# Designing a nanobody against RimM

The target is ribosome maturation factor RimM from Bacillota.

Target sequence: MIKQYLETGKIVGTHGIKGMVRVQPWCDSGDFLCGFKYFYLDNKGAERLEALKVQPHGNIALIAFKGTDSIEKAEKLRGRIIYINRNDANLPSGRYFIEDLIGCAVFNADSGENYGVISEVSATGANDVWHISGGGREYLLPAIDEVVINADIENEKVFIRPMKGIFDDED

Starting nanobody, numbered sequentially along the chain: EVQLVESGGGLVQPGRSLTLSCAASGFTDGILLMGWYRQAPGKQRELVAAIFGGITFYADSVKGRFTISRDNAKNSIYLQMNSLRPEDTALYYCAATGREPLRAYWGQGTQVTVSS

Predicted complex (target, then binder):
Amino acid sequence: MIKQYLETGKIVGTHGIKGMVRVQPWCDSGDFLCGFKYFYLDNKGAERLEALKVQPHGNIALIAFKGTDSIEKAEKLRGRIIYINRNDANLPSGRYFIEDLIGCAVFNADSGENYGVISEVSATGANDVWHISGGGREYLLPAIDEVVINADIENEKVFIRPMKGIFDDED
Amino acid sequence: EVQLVESGGGLVQPGRSLTLSCAASGFTDGILLMGWYRQAPGKQRELVAAIFGGITFYADSVKGRFTISRDNAKNSIYLQMNSLRPEDTALYYCAATGREPLRAYWGQGTQVTVSS
Repeated sequence: MIKQYLETGKIVGTHGIKGMVRVQPWCDSGDFLCGFKYFYLDNKGAERLEALKVQPHGNIALIAFKGTDSIEKAEKLRGRIIYINRNDANLPSGRYFIEDLIGCAVFNADSGENYGVISEVSATGANDVWHISGGGREYLLPAIDEVVINADIENEKVFIRPMKGIFDDED
Repeated sequence: EVQLVESGGGLVQPGRSLTLSCAASGFTDGILLMGWYRQAPGKQRELVAAIFGGITFYADSVKGRFTISRDNAKNSIYLQMNSLRPEDTALYYCAATGREPLRAYWGQGTQVTVSS
């Protein structure tokens, strides 16, 4: 079932004296978070925060929220999970929310063989490794354009075509 | 018979280095992906680093400190672990997905302990 509000990161600290927060993103990067004006502190859209500024900062993002203008206010947000509204997202082609991928059935794009379902996504900030489980077996596949041919999140199906191996000559 | 044989684990002090090796044998139609996962007591298994077709994947927690590499002649991968920290303490598993049949295999693991 597709969720309207998606977890996208965690507030892990404060930054500066004017109440910015440090956010560890759970998506591709802090740059993704720069595309949102509104964030939420719940999965129902009840606690909305307006972002006045979202700035990439190494492996995290710095966010200034309207009304959170002191260290004391920002510190009260530490540990909170932040969400985005799915309708506000403009994901690049071939990128997907991890929550949408979990449970999707994975098929060979040519033969139709069913490998099982995505059970885990190992995120790296750039390219991910998908864990697929089915029939007492497990598969580890890179989530790159050469392997992932089509992902139909609405119908919970993904189609793959493996092309290269680790020891194929790439020098 | 498919085998993944890890080596190189041990007890080391914080800030020191260690190299893990994983040799693969018994794959008849090649290996699609190889990598290292780790699991600390009471925690879920997590990806450390992986390699696919010349592309390397690193967990954010190890970027800049760990390097995965390959030796095509020996069907082996290595994990160079620099600037080790106590939080790197875990059982490190080699993992591989064979091309045909498409299937994941796991080694038995090698323990890395980083302690003063």

All structures and binding effects here are predicted by computation rather than measured.

## 1. G54N

Problem: Would G54N likely compromise the binder's hold on the target?

Solution: Unlikely; the predicted hold stays about the same. The binder's Gly54, in CDR2, has no steady partner, and asparagine only grazes target Asp169, apparently adding little. The starting design remains the baseline.

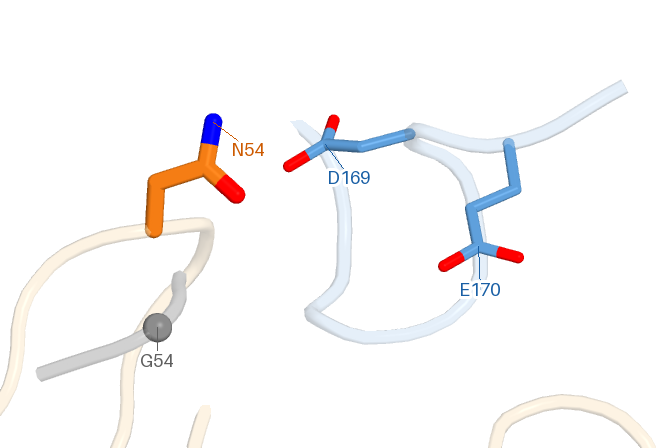
G54N near target Asp169 and Glu170, with the old residue gray, the new one orange and the target's residues blue. Only one of the repeated predictions is pictured each time, with dashes for its possible hydrogen bonds; a bond that most other predictions lack is treated as absent in the text.

## 2. L32H, F52Y and A95D

Problem: What do L32H, F52Y and A95D do to binding?

Solution: They weaken predicted binding and are dropped. In the baseline, binder Leu32 rests on target Pro162, Phe52 on target Pro142, Ile144 and Val147, and Ala95 lightly on target Leu140. Added polarity may suit these nonpolar partners poorly, but the candidate cannot be placed reliably, and no single mutation can be blamed.

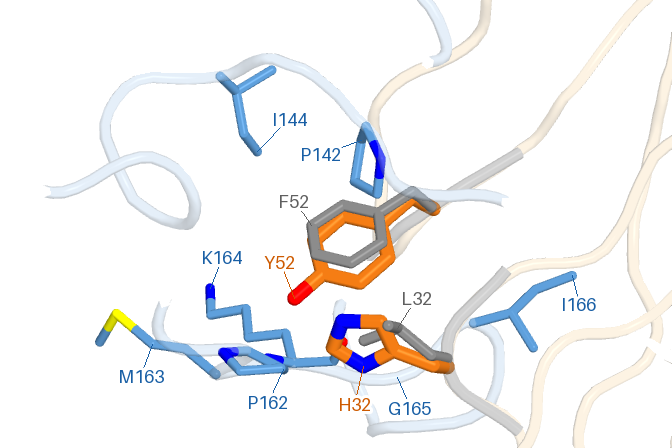
F52Y and L32H laid onto the earlier pose, near target Pro142, Ile144 and Pro162.

## 3. F57M

Problem: Does the F57M candidate enhance binding?

Solution: No, predicted binding is essentially unaltered, so the baseline stands. Like phenylalanine at this CDR2 position, methionine contacts target Thr124 and Asn127, but it trades Pro142 and Ile144 for Val129. An aromatic ring seems dispensable here.

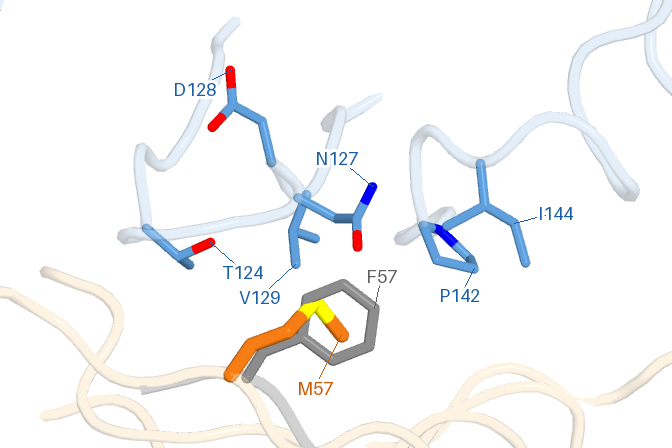
F57M among target Thr124, Asn127, Val129, Pro142 and Ile144.

## 4. L32S

Problem: Is L32S a good or bad idea for binding?

Solution: A good idea; predicted affinity rises. In CDR1, leucine's packing against target Pro162 gives way to a serine hydrogen bond with the backbone of target Met163, while binder Arg99 loses its own bond there and its salt bridge to target Asp168. Binder Ile31 and Gly53 gain backbone hydrogen bonds to target Gly165, suggesting that the smaller side chain lets this target loop settle closer. L32S joins the baseline.

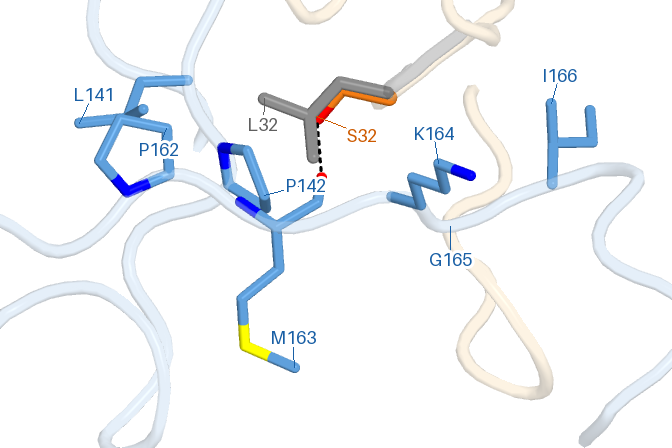
L32S beside target Pro162, Met163 and Gly165.

## 5. T97V

Problem: What is the expected affinity change for T97V?

Solution: A large predicted decrease, so threonine stays. The binder's Thr97, in CDR3, touches target Leu140 and hydrogen-bonds to its backbone. Valine, similar in shape but lacking the hydroxyl, keeps only the packing. Binder Ile31 and Ser32 also lose their bonds to target Gly165 and Met163, despite new salt bridges elsewhere. Valine may remove an anchor without offering extra reach in return.

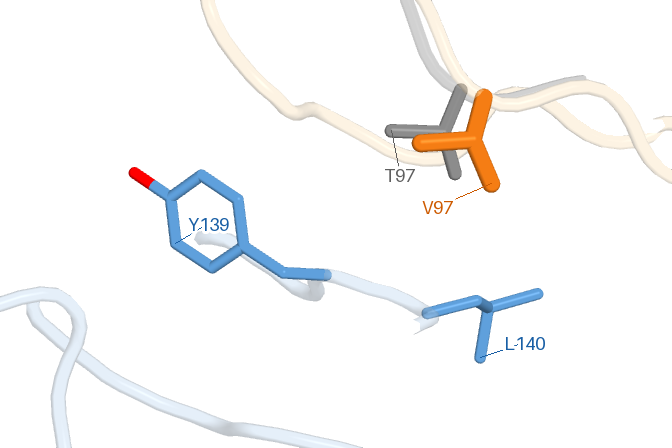
T97V beside target Tyr139 and Leu140.

## 6. L33R

Problem: What is L33R likely to do to binding?

Solution: It is predicted to diminish binding sharply and is discarded. The binder's Leu33, in CDR1, lies against target Pro142. The candidate has no dependable pose, but a long, charged arginine plausibly fits this nonpolar spot badly.

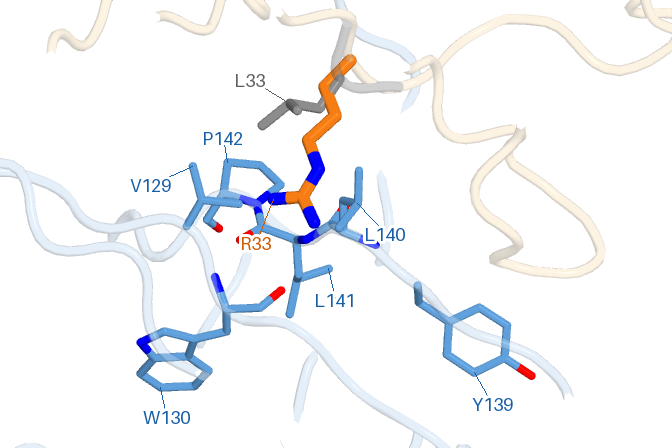
L33R laid onto the earlier pose, near target Val129, Leu140 and Pro142.

## 7. L33D, Y58A and R99N

Problem: Would L33D, Y58A and R99N likely compromise the binder's hold?

Solution: Yes, severely in the prediction, so none is kept. Beforehand, binder Leu33 meets target Pro142, Tyr58 brushes target Thr124, and Arg99 lies along target Met163 and Lys164. The new contacts are uncertain. A charge at binder position 33 is again a suspect, though the three effects cannot be separated.

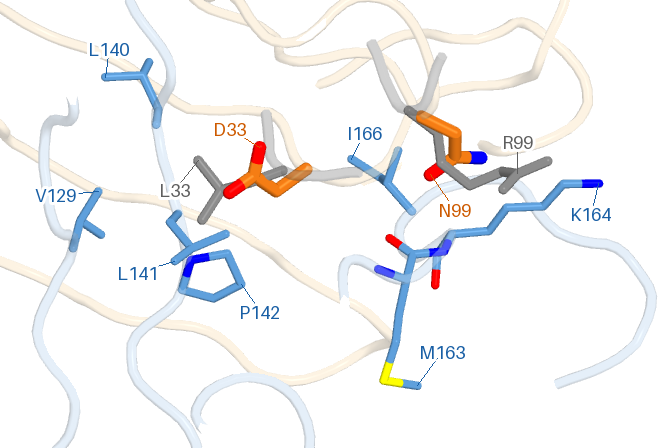
L33D and R99N laid onto the earlier pose, near target Pro142, Met163 and Lys164.

## 8. G53E

Problem: What does G53E do to binding?

Solution: Nothing notable; modelled binding holds steady, and glycine stays. This CDR2 residue exchanges its backbone bond to target Gly165 for faint contact with target residues 164–166. Binder Ser32 also loses its bond to target Met163. The contacts do not explain why these losses are tolerated.

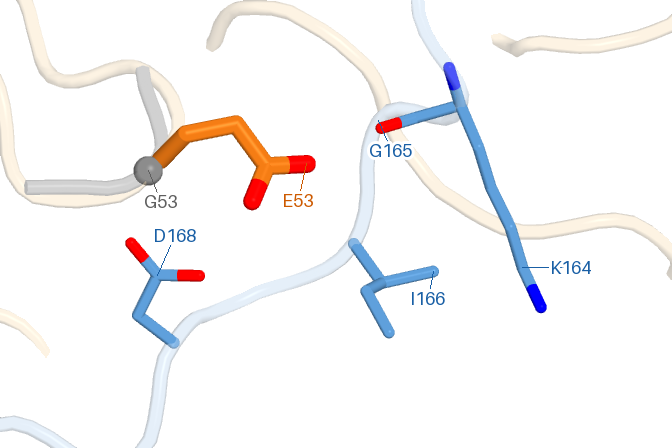
G53E near target Lys164, Gly165, Ile166 and Asp168.

## 9. G53N

Problem: Does the G53N candidate enhance binding?

Solution: No, computed binding is about the same, leaving the baseline unchanged. Asparagine also gives up the backbone bond and merely skims target Gly165 and Ile166. Both replacements suggest that this bond is not essential.

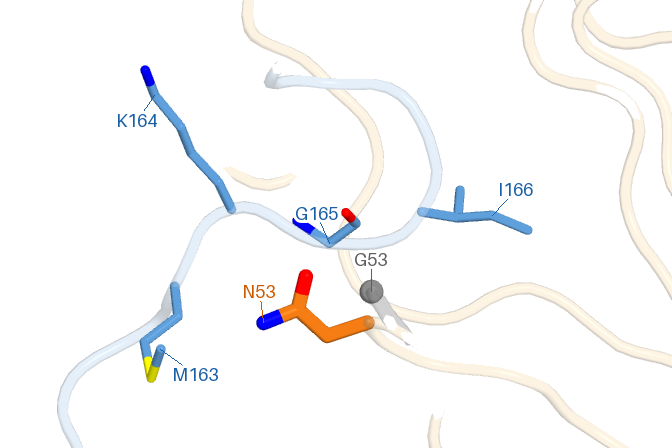
G53N near target Gly165 and Ile166.

## 10. G54D

Problem: Is G54D a good or bad idea for binding?

Solution: A good idea; modelled affinity rises, and G54D enters the baseline. Neither glycine nor aspartate touches the target steadily, so direct contacts do not explain the gain. Binder Leu33 adds packing with target Val129 and Leu140 while some other contacts lapse. Since asparagine makes no clear difference here, an indirect effect of the charge is possible.

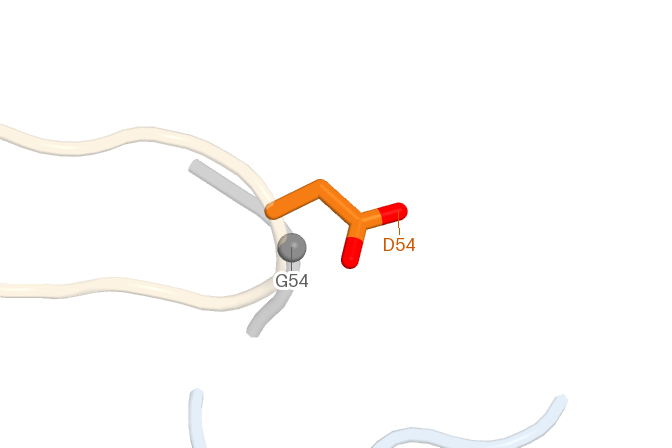
G54D, with no target residue close enough to be drawn.

## 11. L33I

Problem: What is the expected affinity change for L33I?

Solution: A predicted decrease, so leucine stays. Isoleucine meets the same target residues, Val129, Leu140 and Pro142, but binder Thr97 and Ala104 lose packing with target Leu140, as does binder Phe52 with target Lys164. Branching nearer the backbone may disturb the surrounding fit.

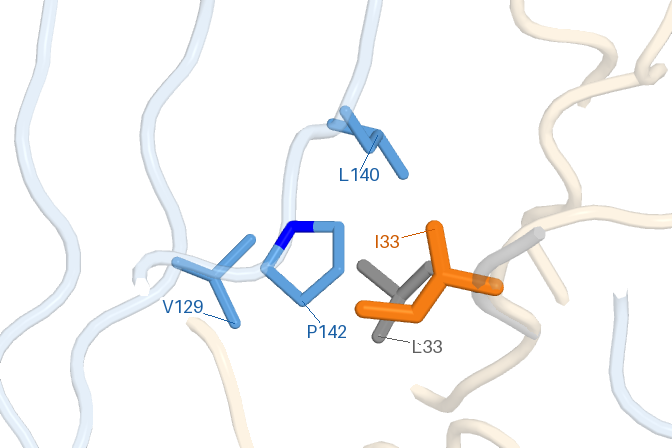
L33I against target Val129, Leu140 and Pro142.

## 12. F57Y, T97Y and L102M

Problem: What are F57Y, T97Y and L102M likely to do to binding?

Solution: They are expected to diminish it greatly and are left behind. In the baseline, binder Phe57 covers a patch including target Thr124 and Pro142, Thr97 bonds to target Leu140, and Leu102 contacts target Tyr115, Tyr139 and Pro162. A bulky ring at binder position 97 could cause crowding, but with three mutations and no trustworthy pose, that is conjecture.

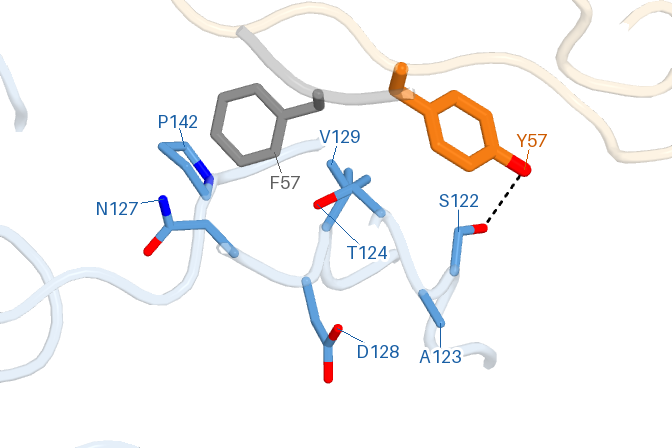
F57Y near target Thr124, Asn127, Val129 and Pro142.

## 13. F57M, T97M and R99I

Problem: Would F57M, T97M and R99I likely compromise the binder's hold?

Solution: Unlikely; the predicted hold tightens, and all three join the baseline. Binder Met57 retains target Thr124, Asn127 and Pro142 but releases Asp128 and Val129. Binder Met97 loses threonine's hydrogen bond yet reaches target Tyr139 as well as Leu140. Binder Ile99 keeps target Met163 and Lys164 while losing Pro162. Methionine's flexible reach may compensate for the missing bond where valine cannot, but the credit belongs to the set.

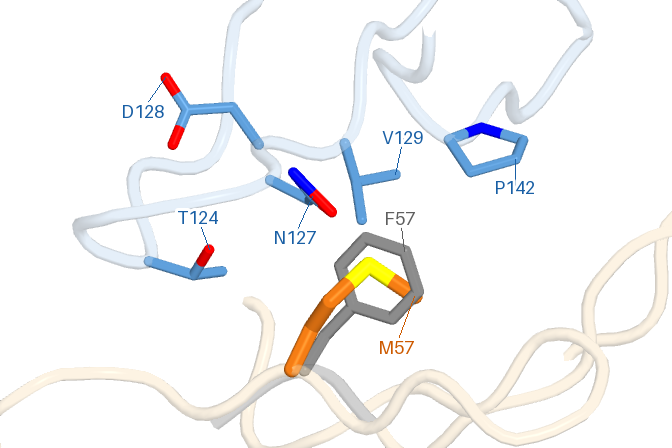
F57M near target Thr124, Asn127 and Pro142.

## 14. D29Y, Y58L and L102N

Problem: What do D29Y, Y58L and L102N do to binding?

Solution: They weaken computed binding and are not retained. Binder positions 29 and 58 make only glancing contacts before and after. In CDR3, Asn102 keeps target Tyr139 but loses leucine's packing with target Tyr115 and Pro162 and its backbone hydrogen bond to target Arg137. Placing a polar amide on this hydrophobic patch is the likeliest cause, though it is not tested alone.

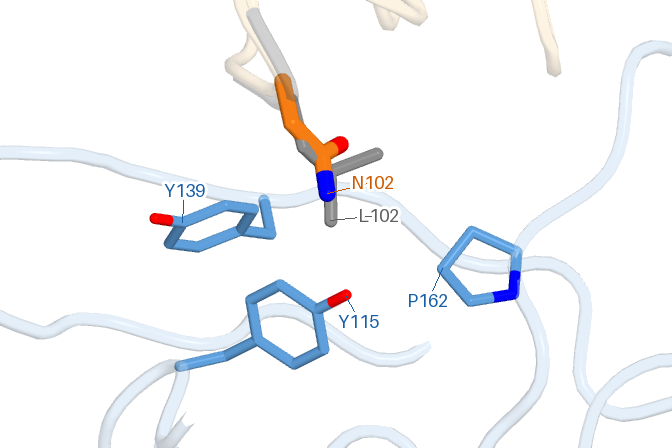
L102N near target Tyr115, Tyr139 and Pro162.

## 15. I51Y, I55Q and M97W

Problem: Does the candidate with I51Y, I55Q and M97W enhance binding?

Solution: No, it greatly reduces predicted binding, and the baseline stands. Beforehand, binder Ile51 grazes target Ile166, Ile55 rests on target Ile144, and Met97 on target Tyr139 and Leu140. No reliable pose emerges. Oversized rings or lost hydrophobic contact could each contribute.

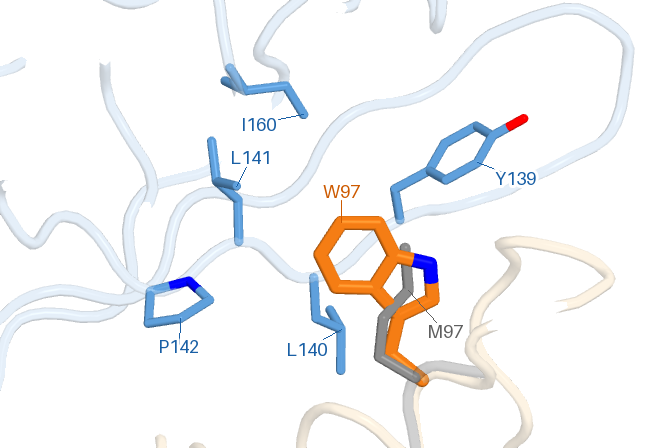
M97W near target Tyr139, Leu140 and Pro142.

## The final design

The best design is candidate 13, carrying L32S, G54D, F57M, T97M and R99I. It is predicted to bind far better than the start, with moderate confidence in its modelled interface.

Final sequence: EVQLVESGGGLVQPGRSLTLSCAASGFTDGISLMGWYRQAPGKQRELVAAIFGDITMYADSVKGRFTISRDNAKNSIYLQMNSLRPEDTALYYCAAMGIEPLRAYWGQGTQVTVSS

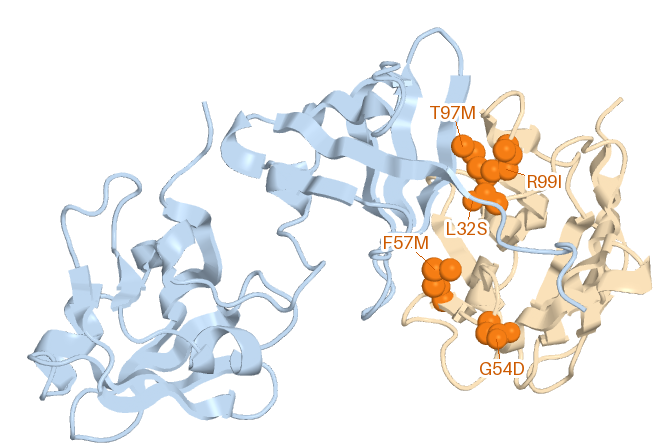
The final complex, with the target pale blue, the binder pale orange and side chains that differ from the start as orange spheres.

## What this target wants from a binder

The predictions favor hydrophobic packing around target residues 139–144, together with hydrogen bonds to the backbone of target residues 163–166. On the binder, that means small, polar serine at 32, leucine at 33 and a nonpolar side chain such as leucine at 102. They also favor Met57, Met97 and Ile99 as a group, and Asp54 for reasons that remain unclear.

Unchanged binder residues carry much of the remaining interface. Phe52 spans both target segments, Ile31 and Met34 cover target Ile166 and Phe167, and framework Tyr37, Arg45 and Trp106 together engage target His131, Glu138 and Leu140.

The predictions argue against charge or isoleucine at binder position 33 and valine at 97. Large rings at 97 and asparagine at 102 also look unfavorable, although that evidence comes only from combined mutations.